An aspartate sits in a loop just ahead of the first strand of our target, an IS110 family transposase from Corynebacterium, possibly one domain of the full protein. What should an antibody offer this acidic residue and its neighbours?

The target sequence is: MAYDFVIGMDVGKYFHHACVLDPQGRQVLSKRINQHEGSLRKIFGKFLTSDAEVLVVVDQPNNIGRLTVTVAQAIGADVRYLPGL

The starting design, an antibody Fv, is: VH: QVQLQQSGPGLVKPSGTLSLTCAVSGASISDLRGLSWVRQSPGRGLEWIGGIGRRGNLLYSPSLKSRVTMSVDQPKNQFSLHLTSVTAADTAVYYCARAYLGSYYWGQGTLVTVSS VL: DIQLTQSPSSLSVSVGDRVTITCRASQAIDTFIAWYQQKPGKAPKLLLYADTMLESGVPSRFSGSGSGTDFTLTISSLQPEDFATYYCQHKDDRTFFGGGTKVEIK

Predicted complex (target, then binder):
Amino acid sequence: MAYDFVIGMDVGKYFHHACVLDPQGRQVLSKRINQHEGSLRKIFGKFLTSDAEVLVVVDQPNNIGRLTVTVAQAIGADVRYLPGL
Amino acid sequence: QVQLQQSGPGLVKPSGTLSLTCAVSGASISDLRGLSWVRQSPGRGLEWIGGIGRRGNLLYSPSLKSRVTMSVDQPKNQFSLHLTSVTAADTAVYYCARAYLGSYYWGQGTLVTVSS
Amino acid sequence: DIQLTQSPSSLSVSVGDRVTITCRASQAIDTFIAWYQQKPGKAPKLLLYADTMLESGVPSRFSGSGSGTDFTLTISSLQPEDFATYYCQHKDDRTFFGGGTKVEIK
């Protein structure tokens, strides 16, 4: 299963750090994202066009990371946990 | 490598139907992220006509929706455009384009002239 | 609908010049801007995708920048093969193109 974009999320209580890689592994974007559904939908939606497959990788999927996981799944991204991002 | 090859008549009479075909090689259309038709004229520049998304859904430009249809022939791996009731304003170069990462890779283009 | 306004519509420049082309959206772009080069009689050729990423085979003298409503294509040192028309493009469910910028020899 090949992904067009991989979004690595370093999740935090008040904000997150997002790093996005293209299919060649090049960094497309590195950005601080508020812990807010609208902000998460905006950043994930930028990469979840009708023509792209997106993987969101979180360092904490439960508790602090639950909003991030829930939003990513709701808009159609695959989600994986990667400890020690 | 995915390639797009366009075919169809370059001259259409007013009130007739413009019909073009885009043959896809190197991948099945069902594996692509989407296909579109785009036209280009001196008066209106580049104009998106419509397309098919990765889920097979058809979308048309609102300004052309009443006159345009698109279809996929899966056995032939071809994507077709039909634009009815044409006028001189429909004279343009027509491109088939495949979507990838919010961008397009383009076919060679077909000049279609609407003239008596 | 989103309108993309390119400026300038044309410019006269010399080989070696730094060229800057802007694309302004009528509302904030939530997806990507792409940039294309088109020479007479040819289909548009993808230069940049995902706002700033160079397509394979495109020289490093091309670069993209911007966010929100304002986006820029830059050619750091114009070469003879760069005389062409350049277009910006935004795609979500529908697709919108800028009006183009013609880069001509002075």

Residues are numbered sequentially along each chain, and the antibody's are marked heavy or light. All the structures, and every judgement of whether a change helps, harms or preserves binding, are computed rather than measured.

At the outset, that aspartate, target D4, meets heavy R33, Y100 and L101. The light chain covers target F5, K46 and F47 and the loop from D22 to R26. Each variant is compared with the parent sequence, meaning the best design so far.

Is the heavy L101F variant predicted to be the better binder?

Prediction: No, it is worse. The leucine, in CDR-H3, rests against target D4, F5 and P23, and its backbone hydrogen bonds to target D51. Phenylalanine is also hydrophobic, but the variant yields no reliable model of the complex. A broad, rigid ring may fit this space poorly.

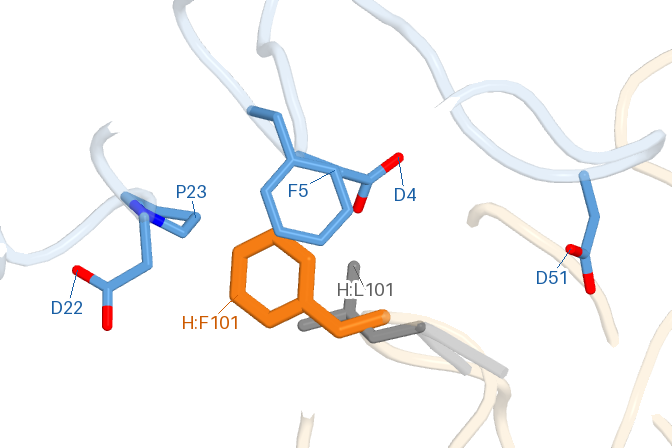
Heavy L101F beside target D4, F5, D22, P23 and D51, with the old side chain gray, the new one orange and target residues blue. Each close-up shows one of several predicted models, with close polar atoms joined by dashes; some don't hold up in repeat predictions, and the text doesn't count them.

Is heavy R33H an improvement over the parent sequence?

Prediction: No, it is a step backward. This CDR-H1 arginine forms salt bridges with target D4 and E53. With histidine, which is shorter and mostly uncharged, the antibody cannot be placed with confidence. In this parent, the interface may depend on those charge pairs.

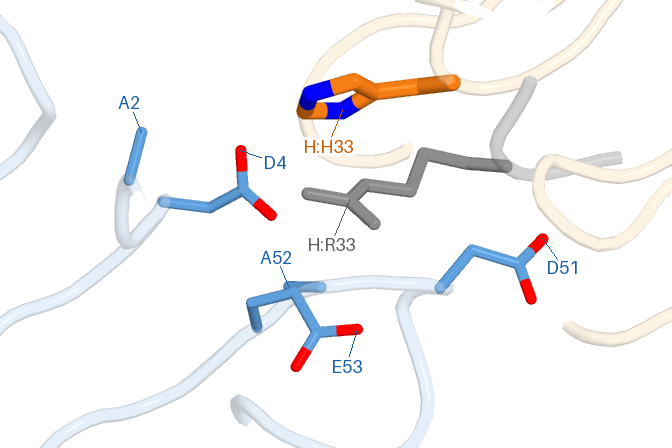
Heavy R33H with target A2, D4, D51, A52 and E53.

How does heavy Y100Q affect recognition of the target?

Prediction: Recognition suffers. The CDR-H3 tyrosine hydrogen bonds to target D4. Glutamine could do so in principle, yet no dependable binding arrangement emerges. The reach or flat surface of tyrosine may matter as much as its polar tip.

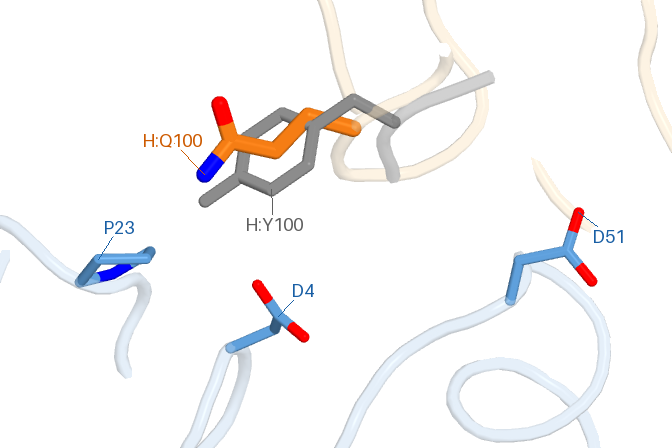
Heavy Y100Q with target D4, P23 and D51.

Should we expect light D92Y to bind better?

Prediction: Yes, far better. The CDR-L3 aspartate has no steady contact with the target, whereas the tyrosine makes a backbone hydrogen bond to target S50. Elsewhere, heavy R33 gains a hydrogen bond to the target A2 backbone and presses against D4, while heavy R54 meets target E53. A backbone bond does not require tyrosine, so the benefit may come from reseating the loop, or from removing a negative charge near an acidic part of the target. We carry this change forward.

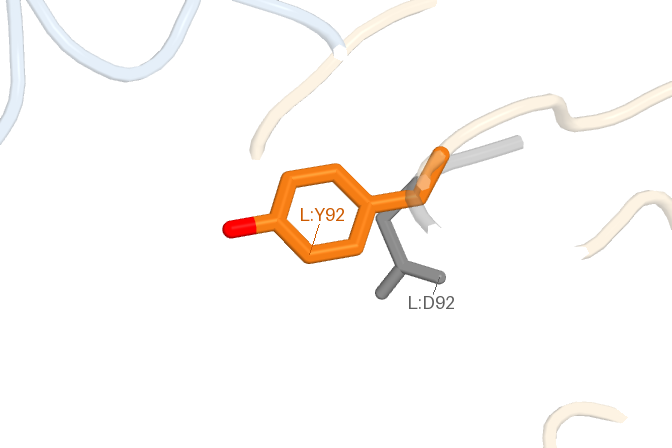
Light D92Y, with no target residue close enough to be drawn.

Does heavy L101R improve on this new parent sequence?

Prediction: Yes, it is an improvement. The leucine lies against target D4, F5 and P23. Arginine keeps the P23 contact, extends along D22 and hydrogen bonds to Q24, with a backbone hydrogen bond to D4 as well. Heavy Y100 now meets target P23, and heavy R54 bonds to the backbone of target T49 and S50. A flexible stem with a positive tip plausibly suits a loop that offers both proline and aspartate. This change is kept too.

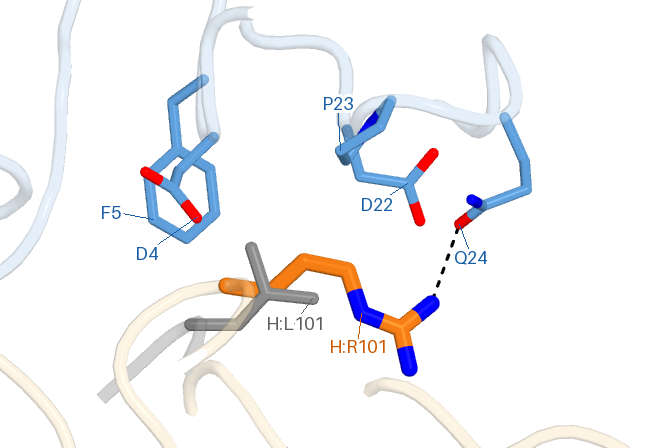
Heavy L101R with target D4, F5, D22, P23 and Q24.

What happens to recognition with heavy R101F?

Prediction: Recognition suffers badly. The variant gives up the arginine that spans target D22, P23 and Q24, and no trustworthy complex results. Phenylalanine has now fared worse than both leucine and arginine, which suggests that hydrophobic bulk alone does not satisfy this position.

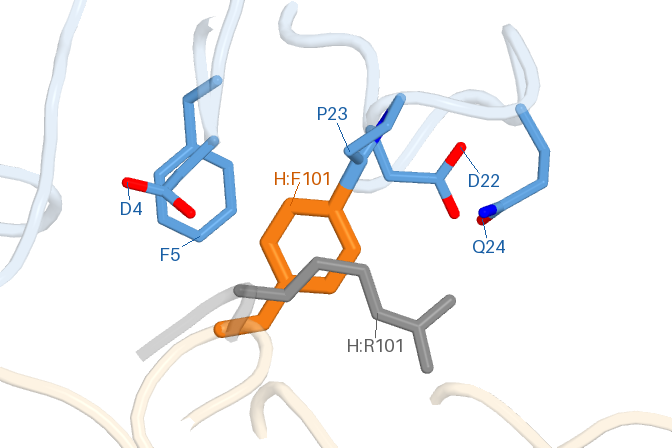
Heavy R101F with target D4, F5, D22, P23 and Q24.

Is heavy G102R predicted to be the stronger binder?

Prediction: No, it is far weaker. This CDR-H3 glycine only grazes target D4, F5 and T49. Arginine reaches target F47 and hydrogen bonds to the backbone of K46 and F47, and light D30, Y49 and D93 also gain contacts. However, light D51 loses its salt bridge to target K46, heavy R54 its bond to target T49, and light Y92 its contact with target L48. The long side chain seems to disturb its surroundings, so new contacts need not mean a better design.

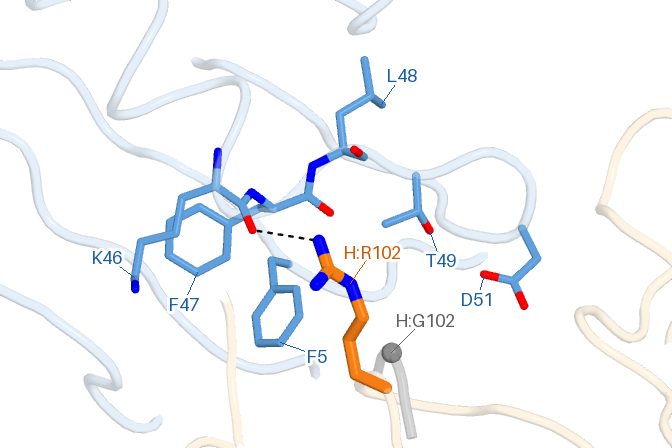
Heavy G102R with target F5, K46, F47, L48, T49 and D51.

Is heavy Y100R an advance on the parent sequence?

Prediction: No, it is a large step backward. In this parent, the tyrosine lies against target P23 and hydrogen bonds to Q24. Arginine instead forms a salt bridge with target D4. Heavy R33 loses its own bridge to D4 and its bond to A2, pairing with target E53 instead. The arginines may be competing for the aspartate and, as with glutamine, the tyrosine ring is gone.

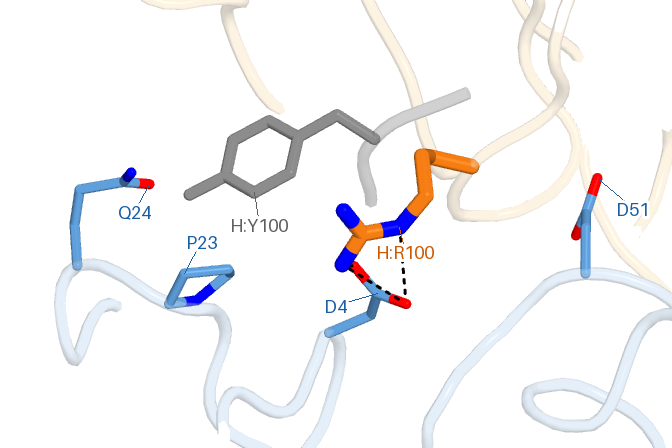
Heavy Y100R with target D4, P23, Q24 and D51.

How well is the target recognised after light Y49E?

Prediction: Much less well. Although it belongs to the framework, this tyrosine hydrogen bonds to target D22 and R26. Glutamate might seem a good partner for R26, but it would also bring negative charge toward D22. The variant has no convincing bound structure to inspect.

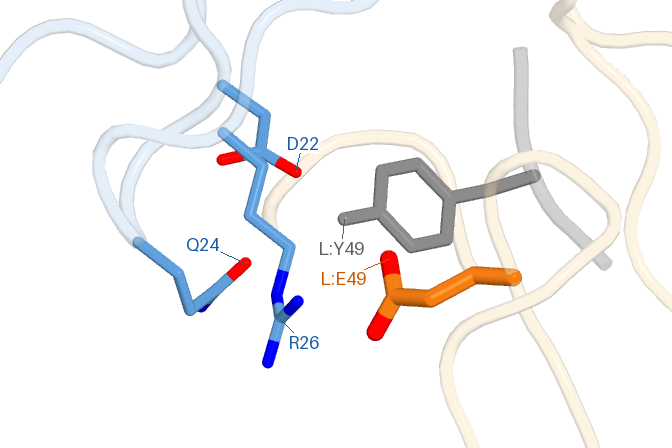
Light Y49E with target D22, Q24 and R26.

Do we expect light Y49V to be the better binder?

Prediction: No, it is far worse. Valine is short and nonpolar, so it cannot replace the hydrogen bonds to target D22 and R26, and again the binding arrangement is unresolved. Since valine is neutral, charge repulsion cannot explain both results. Loss of the tyrosine itself is the likelier common cause.

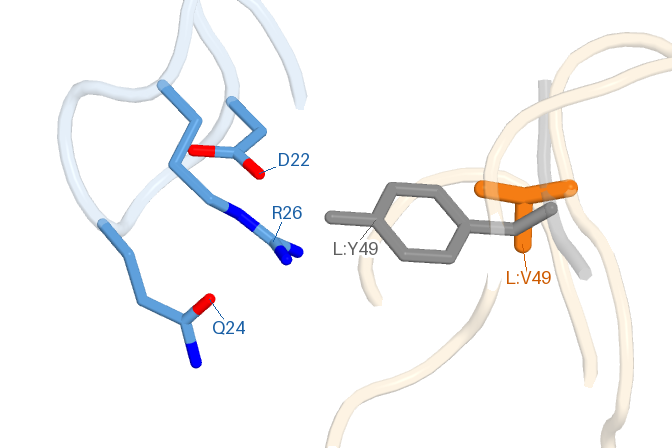
Light Y49V with target D22, Q24 and R26.

Is heavy R101G an improvement for binding the target?

Prediction: No, it is a step backward. Glycine keeps the backbone hydrogen bond to target D4 but loses the side-chain contacts with D22, P23 and Q24. Heavy Y100 also loses its bond to target Q24, and heavy R33 trades target A2 and D4 for a salt bridge with E53. Apparently the backbone bond is not enough, and the arginine side chain earns its place.

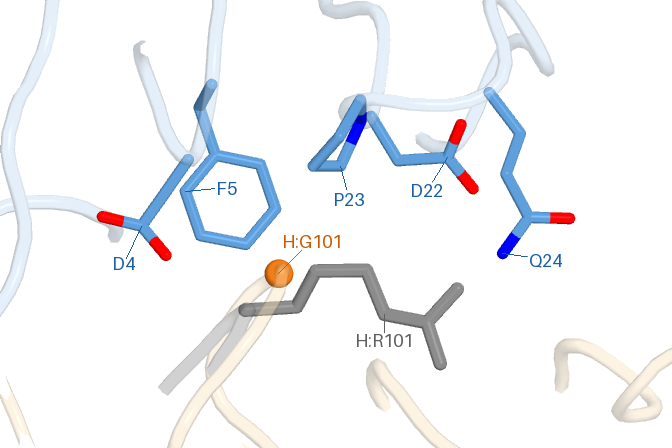
Heavy R101G with target D4, F5, D22, P23 and Q24.

What does heavy R33H do for recognition in the present parent sequence?

Prediction: Recognition improves. Here the arginine bonds to the target A2 backbone, forms a salt bridge with D4 and lies against target D51 and E53. Histidine keeps the A2 bond, hydrogen bonds to D4 and nestles against D4 and E53. Heavy R54 gains contact with target L48 as light Y92 loses it.

The same change was harmful earlier, before light D92Y and heavy L101R were in place. Perhaps their added support makes the salt bridge dispensable and lets a compact ring fit, though we cannot say which of them matters. Histidine joins the parent sequence.

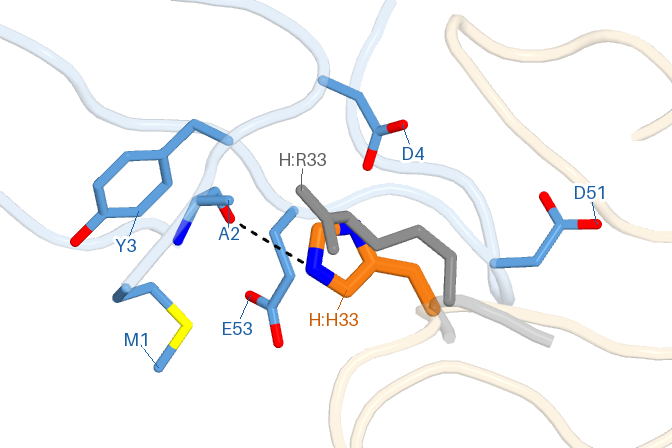
Heavy R33H with target M1, A2, Y3, D4, D51 and E53.

Is light Y49R predicted to bind more tightly?

Prediction: No, far less tightly. Arginine could pair with target D22 but would face the positive R26, and no credible complex is obtained. Acidic, nonpolar and basic replacements have all done badly. Tyrosine may suit this spot because its neutral hydroxyl, held on a rigid ring, can bond with partners of either charge.

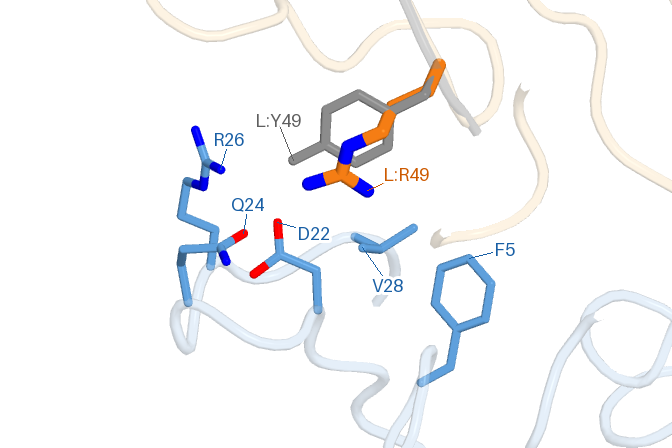
Light Y49R laid onto the parent's pose, with target F5, D22, Q24, R26 and V28.

Is light K91N a step up from the parent sequence?

Prediction: No, it is on par. The CDR-L3 lysine forms a salt bridge with target D51. Asparagine hydrogen bonds to the same residue, while light Y92 loses its contact with target T49. A polar partner seems sufficient here, even without charge. The parent keeps its lysine.

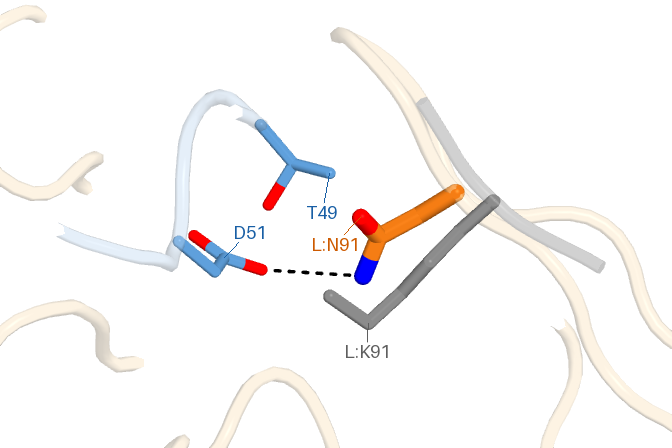
Light K91N with target T49 and D51.

What effect does light F32D have on recognition?

Prediction: Recognition looks essentially the same. The CDR-L1 phenylalanine lies against target F5, K46 and F47. Aspartate still touches F47 and makes a backbone-to-backbone hydrogen bond with K46. Meanwhile, light T31 loses its bond to target K46, and heavy R101 loses a salt bridge that it makes with target D22 in this parent. The contacts do not explain why so drastic a change is tolerated. Phenylalanine stays.

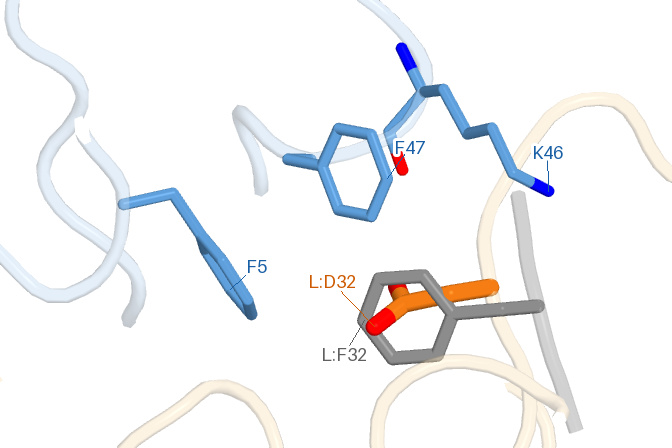
Light F32D with target F5, K46 and F47.

Would heavy H33N be expected to bind better?

Prediction: No, worse. Asparagine preserves the hydrogen bonds to target A2 and D4 and the contact with E53, but no longer fits snugly against D4. Heavy R54 picks up target M1 while losing L48, T49 and S50. In this setting, the histidine ring may supply a shape that hydrogen bonds alone cannot replace.

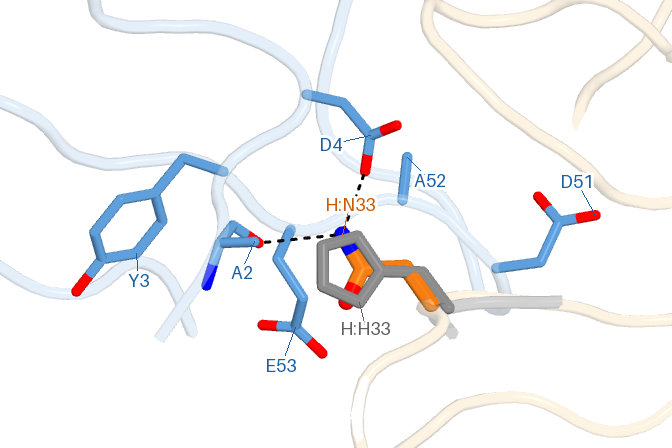
Heavy H33N with target A2, Y3, D4, D51, A52 and E53.

Does light Y92H improve on the parent sequence?

Prediction: No, it is on par. Both rings rest against target T49. The backbone bonds from light position 92 to target S50 disappear, but light D93 takes up hydrogen bonding to that serine. Light D51 loses its salt bridge with target K46. The earlier gain may therefore reflect having a largely neutral ring in place of aspartate, rather than tyrosine specifically. Tyrosine is retained.

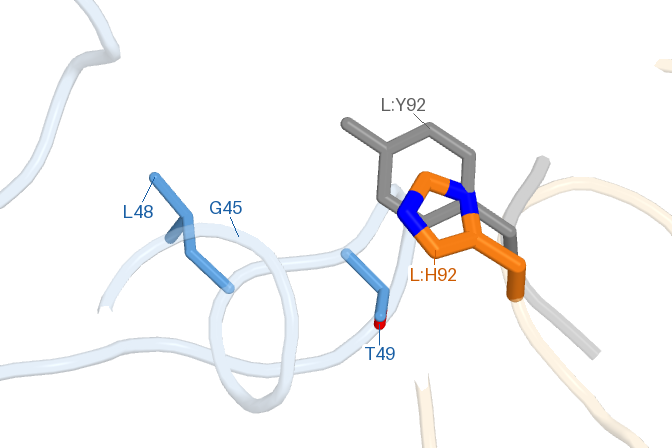
Light Y92H with target G45, L48 and T49.

How does light D93S alter recognition of the target?

Prediction: Recognition is essentially unchanged. In CDR-L3, aspartate and serine alike only brush target S50, so there is probably little to gain or lose. The parent sequence stands.

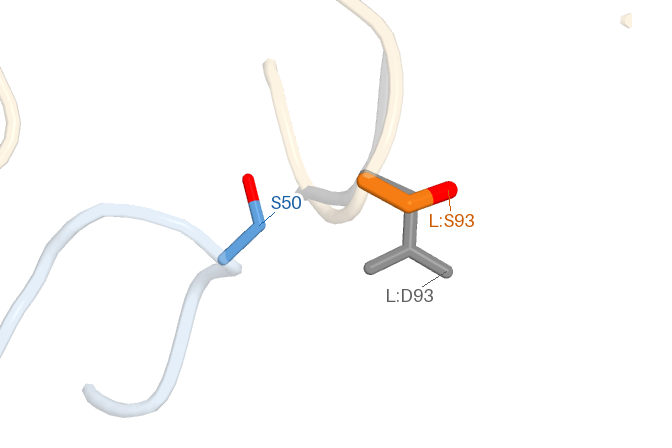
Light D93S with target S50.

The best design overall combines heavy R33H/L101R with light D92Y. It is predicted to bind far better than the starting design, and its interface is modelled with confidence.

Its sequence is: VH: QVQLQQSGPGLVKPSGTLSLTCAVSGASISDLHGLSWVRQSPGRGLEWIGGIGRRGNLLYSPSLKSRVTMSVDQPKNQFSLHLTSVTAADTAVYYCARAYRGSYYWGQGTLVTVSS VL: DIQLTQSPSSLSVSVGDRVTITCRASQAIDTFIAWYQQKPGKAPKLLLYADTMLESGVPSRFSGSGSGTDFTLTISSLQPEDFATYYCQHKYDRTFFGGGTKVEIK

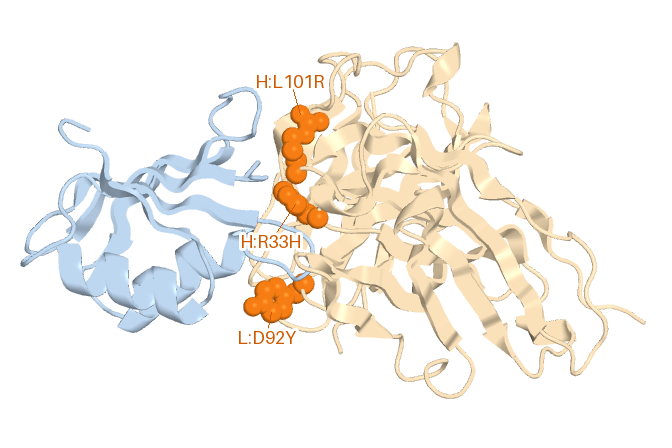
The whole final complex, with the target pale blue, the binder pale orange and side chains that differ from the start as orange spheres.

So what does this target want from a binder? Along target D22 to R26, the predictions favor tyrosine at light 49, tyrosine at heavy 100 and a long, polar-tipped arginine at heavy 101. At target A2, D4 and E53, they favor histidine at heavy 33, but only with the other retained changes present; the starting design does better with arginine. Near target T49 and S50, they favor a ring at light 92, either tyrosine or histidine. Heavy R54 also holds this stretch of backbone in the model, though it is never varied.

There is more freedom on the rest of CDR-L3 and in CDR-L1: lysine or asparagine serves at light 91, aspartate or serine at light 93, and phenylalanine or aspartate at light 32. The predictions argue against replacing the tyrosines at light 49 and heavy 100, against phenylalanine or glycine at heavy 101, and against arginine in place of heavy G102. Although the site is rich in acidic residues, they favor added positive charge only where it fits among the contacts already there.